# Designing a minibinder against the flagellar export chaperone FlgN

Target, bacterial FlgN: MPETHSETAATIARILADLIAEHETLLQAARAHRAALARADRAAIAEAIRAQADSIERIRDLDTLRRNTFGQTISVLDLAATLPDAPRRRVLELAARLREIIQSVRDEQNIVAIASQSLLAHMEGMLQQVAARLNHAGTYGRLGRVDACSTVVSGIDLTR

Starting minibinder: DAPNERRARRLLRIVDELEAAAAASPEDTGGIQRLLARIRYAITLAGAFFTERRKPKELARRRR

In silico complex, binder last:
């Protein structure tokens, strides 16, 4: 626990600034992910996923640092309430900026999720067409083993 | 995100079955096999995204 109001304010402001910077990195990676999906660039998609995972891990570490430093249950708002007016305003401004960037990240990742769901649906439709072609040729029938004792029709499962 | 991960895994099992059927076909299925490889890669990338997205939601729930 920092021992003075000045130490407390400096420490929480530093953690918040680091969280803001890391969320900006995450937002950039999510935007790169969306752009890569739009152009079907598989290498760029894979890199964007890796960059997002790395940034999420660093965010987790920073949040752990905050909890270890100030207590598992105390919020940033509770800490700010203990500060004199000027450092309190600065901490609250950083907290507000952090909340804004978190929402931007959430919004972008939701768009990516919708695009990724659409990709899965498109791939499922293509698999149905391939299955139909192979079934017509007499080489594919039902889910399960090719050698024929299956009670589940592959097309039924493809729609779920 | 768990439903989407399960969907991706299910589709990959279907790709496995179709690859086996294409390989067993007496006809030339090289084009189908190449298409299935591309489909597999796309599904794998979508699945990886949902796996990584699930991790942050689990952490957020633990934090309150």
């Amino acid at each position: 626990m920092p021992e003075t109001h000045s130490e407390t304010a400096a420490t929480i402001a530093r953690i918040l600034a680091d969280l803001i910077a890391e969320h900006e990195t995450l937002l950039q990676a999510a935007r790169a992910h969306r752009a890569a999906l739009a152009r079907a660039d598989r290498a760029a998609i894979a890199e964007a996923i890796r960059a997002q995972a790395d940034s999420i891990e660093r965010i987790r570490d920073l949040d752990t640092l905050r909890r270890n430093t100030f207590g598992q249950t105390i919020s940033v708002l509770d800490l700010a309430a203990t500060l004199p007016d000027a450092p309190r305003r600065r901490v609250l401004e950083l907290a507000a900026r952090l909340r804004e960037i978190i929402q931007s990240v959430r919004d972008e990742q939701n768009i990516v999720a919708i695009a990724s769901q659409s990709l899965l649906a498109h791939m499922e439709g293509m698999l149905q067409q391939v299955a139909a072609r192979l079934n017509h040729a007499g080489t594919y029938g039902r889910l399960g083993r090719v050698d024929a004792c299956s009670t589940v029709v592959s097309g039924i499962d493809l729609t779920r | 995100d768990a439903p989407n991960e399960r969907r991706a895994r299910r589709l990959l099992r279907i790709v496995d079955e179709l690859e086996a059927a294409a390989a067993a076909s007496p006809e030339d299925t090289g084009g189908i096999q190449r298409l299935l490889a591309r489909i597999r890669y796309a599904i794998t990338l979508a699945g990886a995204f949902f796996t990584e997205r699930r991790k942050p939601k689990e952490l957020a729930r633990r934090r309150r």

All structures and binding outcomes here are computed predictions, not measurements.

## Binder helix 2 and the preceding loop

Phe49Ala is predicted to be neutral. The binder's Phe49, on helix 2, rests against target His33, Val112 and Ala113, whereas alanine keeps no lasting contact. The binder shifts, with Phe50 losing its packing and Asn4 and Ala46 finding new partners, which may compensate. The starting design remains the parent, the best design so far.

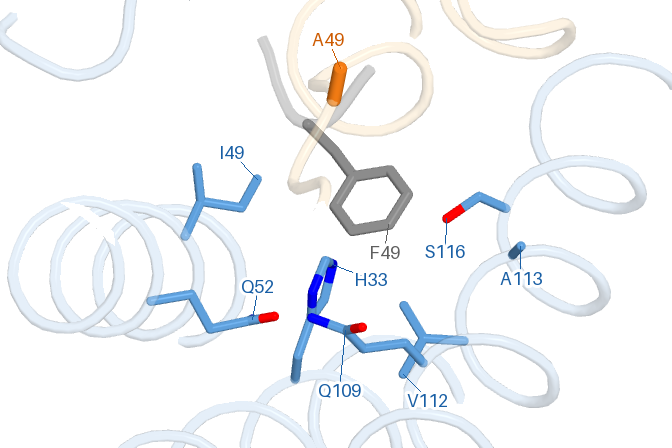
Phe49Ala near target His33, Val112 and Ala113, with the old side chain gray, the new one orange and target residues blue. In every panel, a dashed line is a polar contact in that particular model; the text counts only contacts that most of the models share.

Glu27Asn is expected to reduce affinity sharply. This binder loop residue only grazes target Ala137 in the parent, yet the variant cannot be placed reliably on the target. The contacts do not explain the loss.

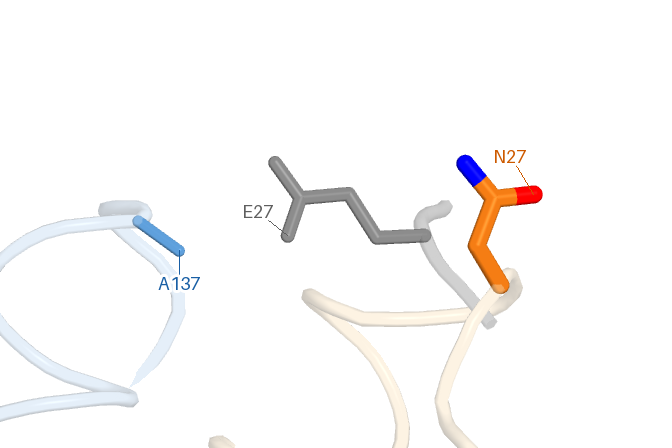
Glu27Asn beside target Ala137, overlaid on the parent's pose.

Phe49Trp leaves predicted affinity about the same and is not kept. The larger ring retains target His33 and Val112, trading Ala113 for Ile49, Gln52 and Gln109. Touching more residues does not necessarily improve a design.

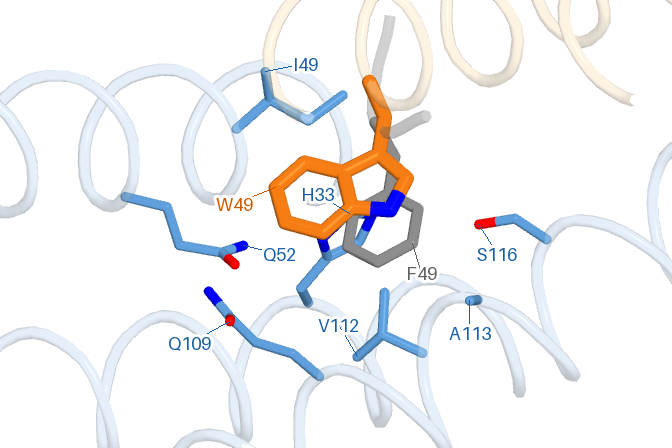
Phe49Trp among target His33, Ile49, Gln52, Gln109 and Val112.

With Leu36His+Phe49Arg+Pro56Ala, predicted affinity falls steeply. No dependable binding arrangement emerges. In the parent, Leu36 meets target Val130, Phe49 lies by Val112, and Pro56 touches Ile56. Polar or charged groups may suit the first two sites poorly, but the mutations cannot be judged separately.

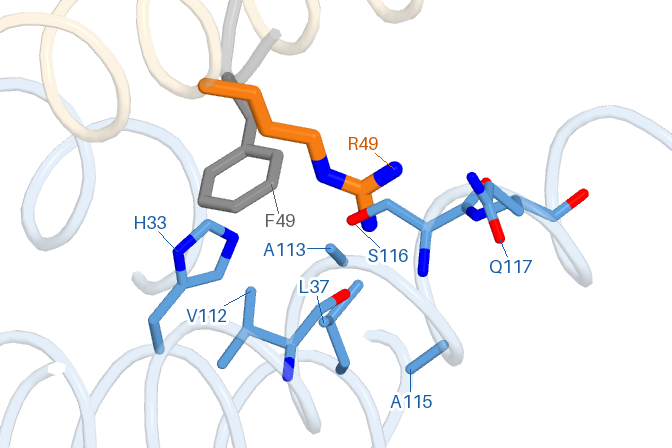
Phe49Arg near target His33, Val112 and Ala113, overlaid on the parent's pose.

Ile43Asp+Ala48Ile+Arg63His is predicted to destabilize the complex severely. The binder's placement becomes uncertain. Of the original residues, only Ile43 holds steady contacts, with target Leu120 and Met123. Burying a carboxylate against such nonpolar side chains is costly, so Asp43 is the likeliest cause, though it is not tested alone.

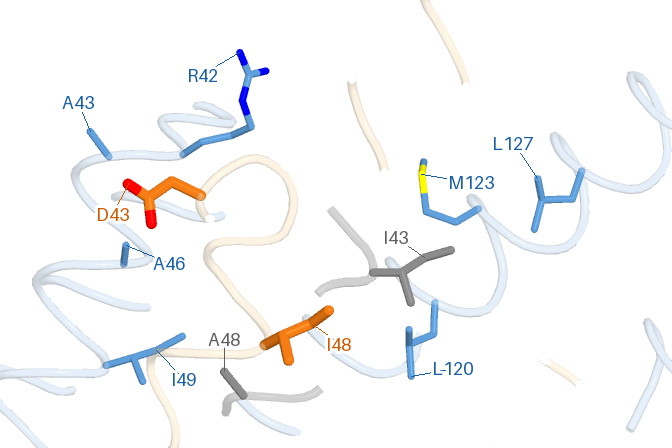
Ile43Asp and Ala48Ile with target Ala46, Ile49, Leu120 and Met123, overlaid on the parent's pose.

## The target surface from Ser116 to Tyr140

Glu17Gly has little effect on predicted affinity, and the parent stays. Glycine gives up the hydrogen bond from binder helix 1 to target Tyr140, suggesting that this bond contributes little.

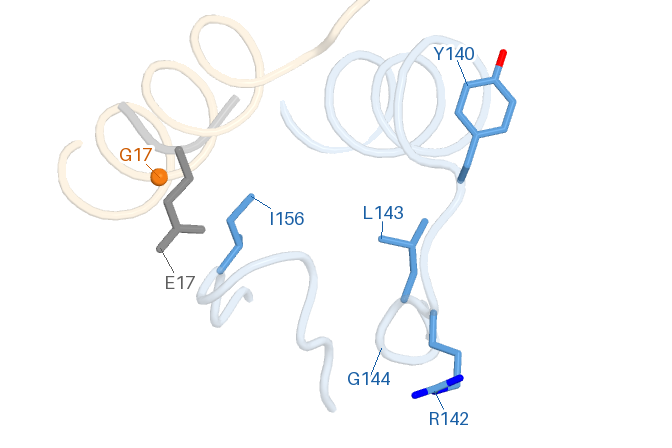
Glu17Gly near target Tyr140.

Leu36Met is predicted to be strongly deleterious. The leucine on binder helix 2 lies against target Val130, and with methionine no reliable complex is modelled. Both variants that replace this leucine fare badly. Since methionine is also hydrophobic, leucine's branched shape may matter, either for the contact or for the binder's own fold.

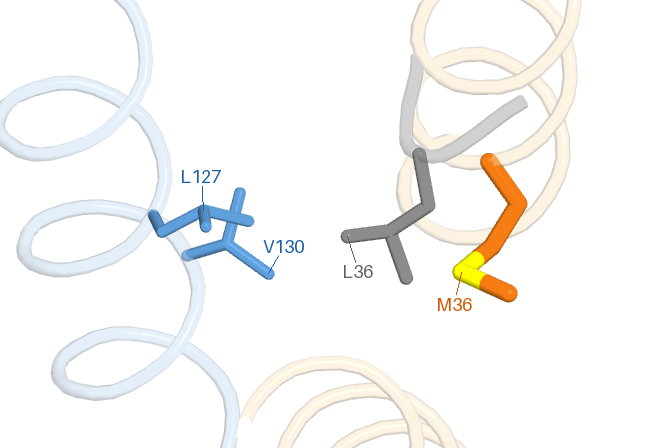
Leu36Met beside target Leu127 and Val130, overlaid on the parent's pose.

Ala8Arg+Ala46Asp+Glu52Asp is expected to reduce affinity. Both binder alanines touch target Leu120. Their replacements each hydrogen-bond to target Ser116, while position 52 stays out of steady contact. The binder moves, however, and its Asn4, Ala42 and Phe49 lose packing against target Gln117, Met123 and Ala113, respectively. The new polar bonds apparently do not repay that disruption.

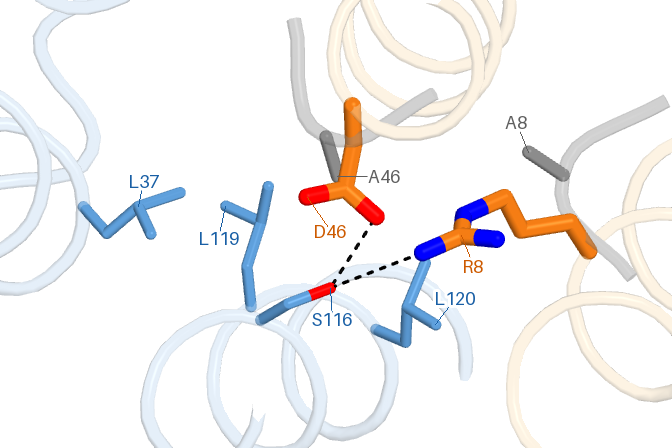
Ala8Arg and Ala46Asp near target Ser116, Leu119 and Leu120.

## The C-terminal end of binder helix 2

Arg63Trp is expected to enhance affinity. The arginine has no lasting partner, whereas tryptophan nestles among target Leu16, Leu19, Arg66, Val76, Leu98 and Ile102. The binder's Lys55 also comes to rest on target Ile56. A broad aromatic ring suits this mostly aliphatic pocket and probably anchors the end of the helix. This variant becomes the parent.

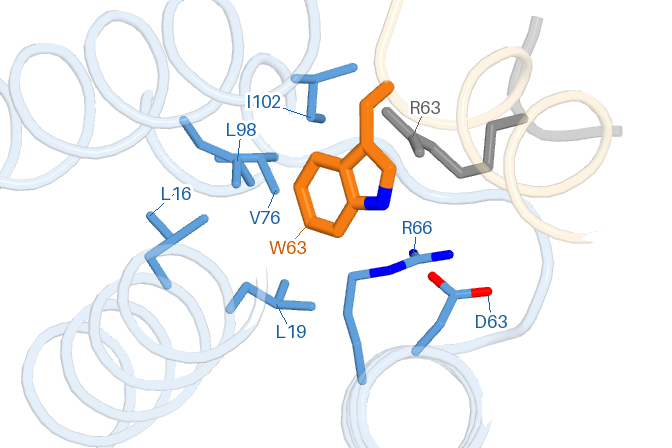
Arg63Trp among target Leu16, Leu19, Arg66, Val76, Leu98 and Ile102, with the earlier binder overlaid on the new pose.

## Binder helix 1 and the middle of helix 2

Asn4Gly+Ala21Gln+Arg38Glu is predicted to be neutral and is not carried forward. Gly4 loses the hydrogen bond to target Gln117, though the binder's Arg7 forms one instead. Gln21 leaves target Tyr140 and only brushes Leu134. Glu38 removes a positive charge near target Arg42 but gives up a hydrogen bond and packing with Thr159. Small gains and losses may cancel.

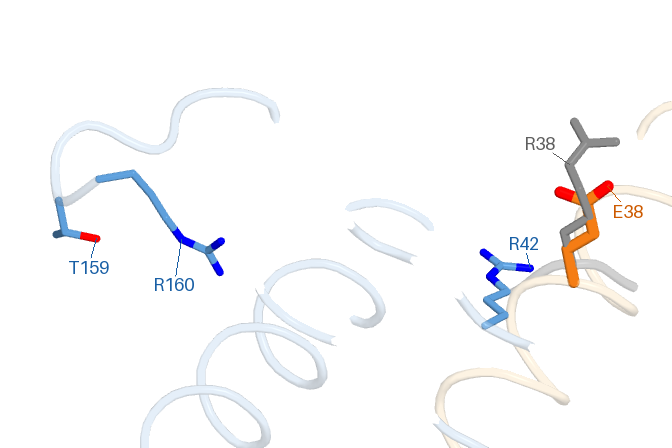
Arg38Glu near target Arg42 and Thr159.

Predicted affinity drops sharply with Asn4Gln+Arg7Trp+Phe50Tyr. Gln4 lacks its predecessor's hydrogen bond to target Gln117. Trp7 still covers target Leu120 and Ala121, but a hydrogen bond replaces the salt bridge to Glu124. Tyr50 bonds to the backbone of target Ala113 and loses Gln117. The missing charge pair is a plausible cause, although no variant isolates it.

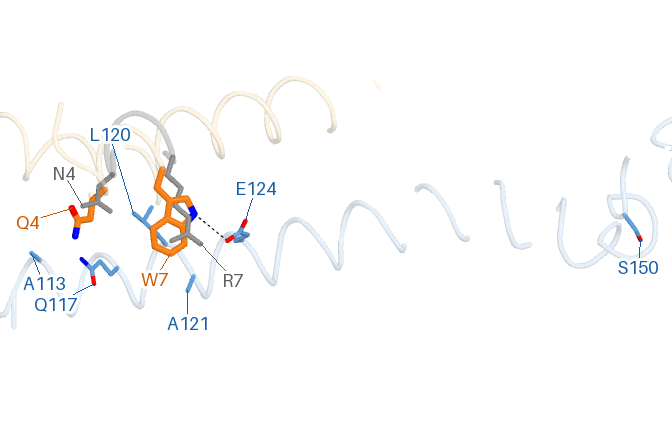
Arg7Trp and Asn4Gln near target Gln117, Leu120, Ala121 and Glu124.

Ala21Lys is expected to leave affinity essentially unchanged, so the parent stands. Lysine exchanges contact with target Tyr140 for packing on Leu134 and a hydrogen bond to Asn135, apparently an even trade.

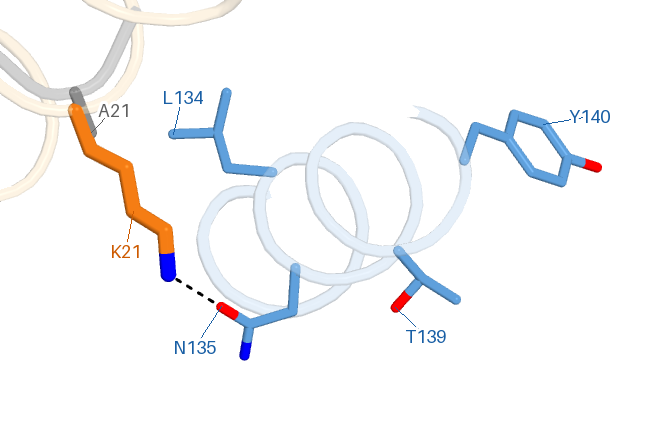
Ala21Lys near target Leu134, Asn135 and Tyr140.

Leu11Ile is predicted to destabilize the complex. Leucine spans target Leu120, Glu124 and Leu127, but isoleucine no longer reaches Leu127, and the binder's Ala42 loses target Met123. Branching closer to the backbone seems to fit this surface less well, even with identical side-chain volume.

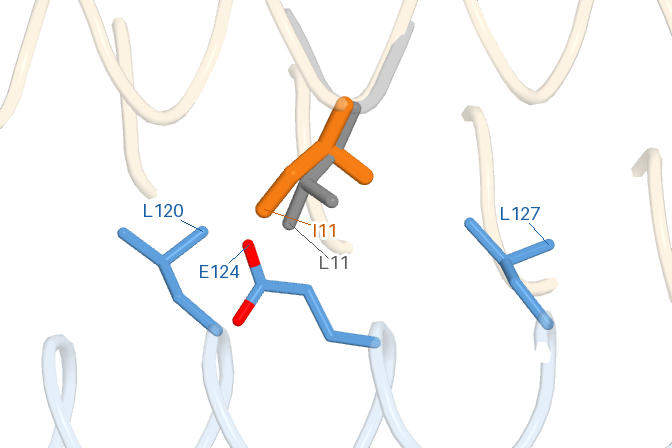
Leu11Ile against target Leu120, Glu124 and Leu127.

Glu17Ser+Ala22Gly+Ile39Lys is expected to reduce affinity greatly. Ser17 loses the bond to target Tyr140, and Gly22 scarcely meets Leu134. Lys39 keeps target Met123 and trades Leu127 for Met126, while the binder's Leu36 loses target Val130. Since removing the Glu17 side chain was tolerated earlier, suspicion falls on the charge placed in this hydrophobic patch, or on Gly22 loosening its helix.

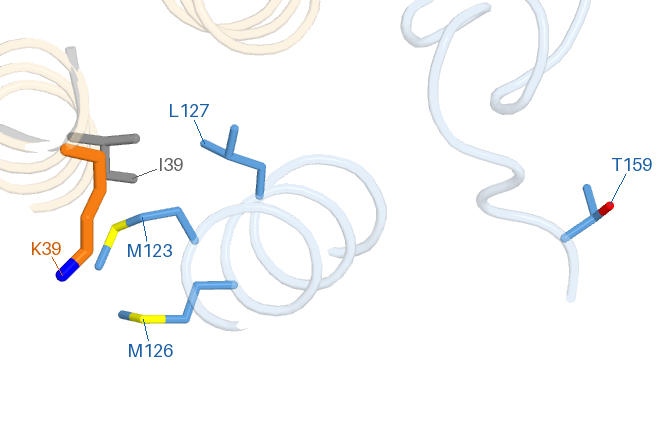
Ile39Lys near target Met123, Met126 and Leu127.

For Ala8Ser+Ala21Glu+Arg38Pro, predicted affinity falls. Ser8 sits closer against target Leu120, Glu21 only skims Tyr140, and Pro38 loses the contacts with Thr159. Proline lacks the backbone NH needed for helical hydrogen bonding, so it may distort binder helix 2, though the other mutations could contribute.

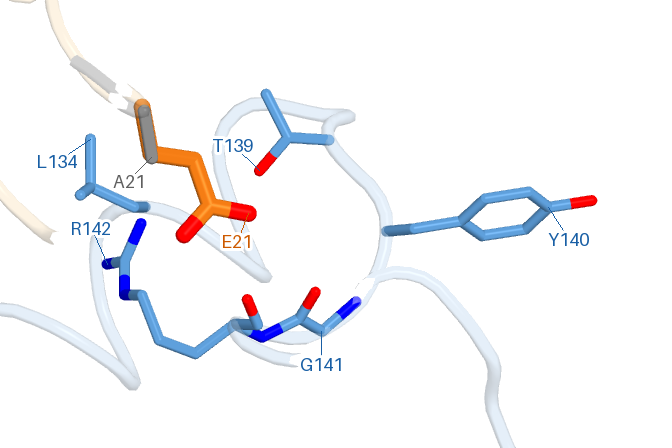
Ala21Glu near target Leu134, Thr139 and Tyr140.

## The target surface around Arg42 and Ile56

With Pro3Glu+Arg38Glu+Pro56Trp, predicted affinity rises. Binder position 3 has no steady contact before or after, and Glu38 again removes the like charge near target Arg42 while losing Thr159. Where Pro56 touches only target Ile56, tryptophan also reaches His23, Leu26, Ile102, Val105 and Arg106, and hydrogen-bonds to His23.

An indole offers both a wide nonpolar face and an NH donor, which suits this site, and replacing proline may also steady the helix. Trp56 is thus the probable main contributor, although it is not tested alone. All three mutations pass into the new parent.

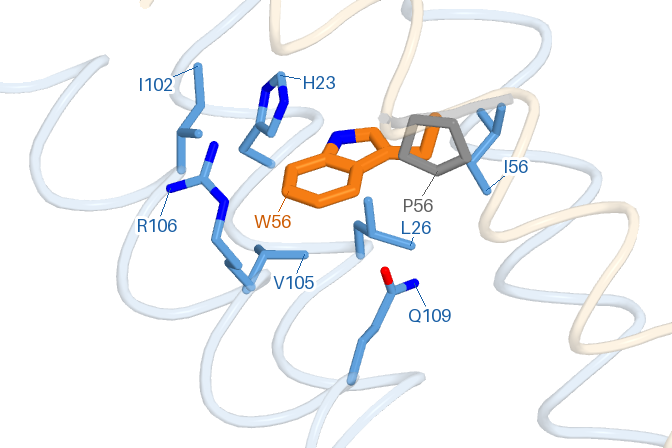
Pro56Trp among target His23, Leu26, Ile56, Ile102, Val105 and Arg106.

## Around target Ala137 and Leu127

Glu27Leu is predicted to be neutral and is not adopted. Leucine, like glutamate, only grazes target Ala137. This parent therefore seems not to need a negative charge in that loop position, and the earlier loss with asparagine remains unexplained.

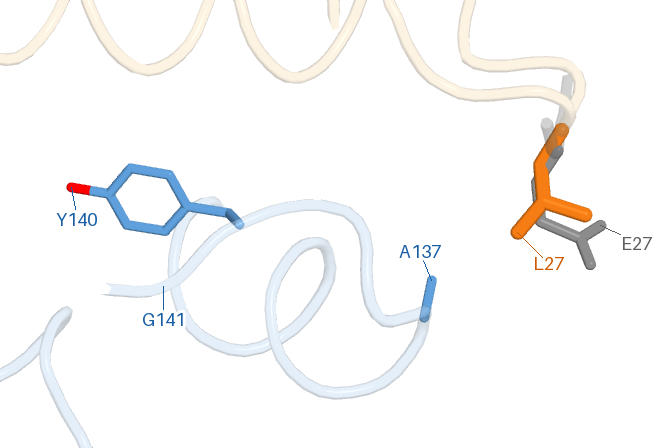
Glu27Leu beside target Ala137 and Tyr140.

Ile14Thr makes no clear difference to predicted affinity, and the parent is retained. Threonine on binder helix 1 preserves the contact with target Leu127, perhaps because it shares isoleucine's branching and still offers a methyl group.

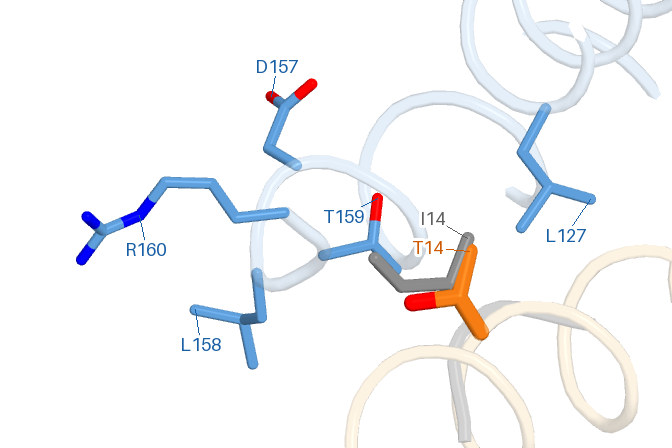
Ile14Thr against target Leu127.

## What FlgN asks of a binder

The best design carries Pro3Glu+Arg38Glu+Pro56Trp+Arg63Trp. Its interface is modelled with confidence, and its predicted affinity is far above that of the starting design.

Final minibinder: DAENERRARRLLRIVDELEAAAAASPEDTGGIQRLLAEIRYAITLAGAFFTERRKWKELARRWR

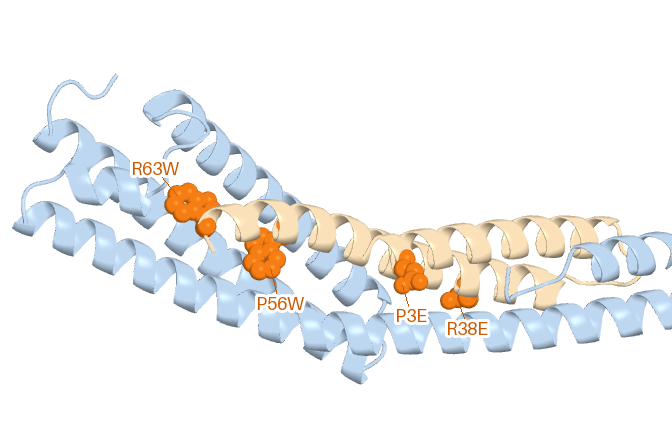
The final complex, with the target pale blue, the binder pale orange and side chains that differ from the start as orange spheres.

The predictions favor large aromatic anchors toward the end of binder helix 2. Trp63 fills the pocket around target Leu16, Leu19 and Leu98, and, on less direct evidence, Trp56 suits the site by His23 and Val105.

They also favor keeping the nonpolar surface that faces target Leu120, Met123, Leu127 and Val130. Leucine is preferred at binder positions 11 and 36, where even conservative replacements lower predicted affinity. Combined variants suggest keeping isoleucine at 39 and 43, alanine at 8 and 46, and Arg7 paired with target Glu124.

Binder positions 14, 17, 21 and 49 tolerate the single substitutions tried, without gain. The changes to avoid appear to be charges against the hydrophobic patch, proline within helix 2, asparagine at position 27, and new hydrogen bonds made at the expense of packing.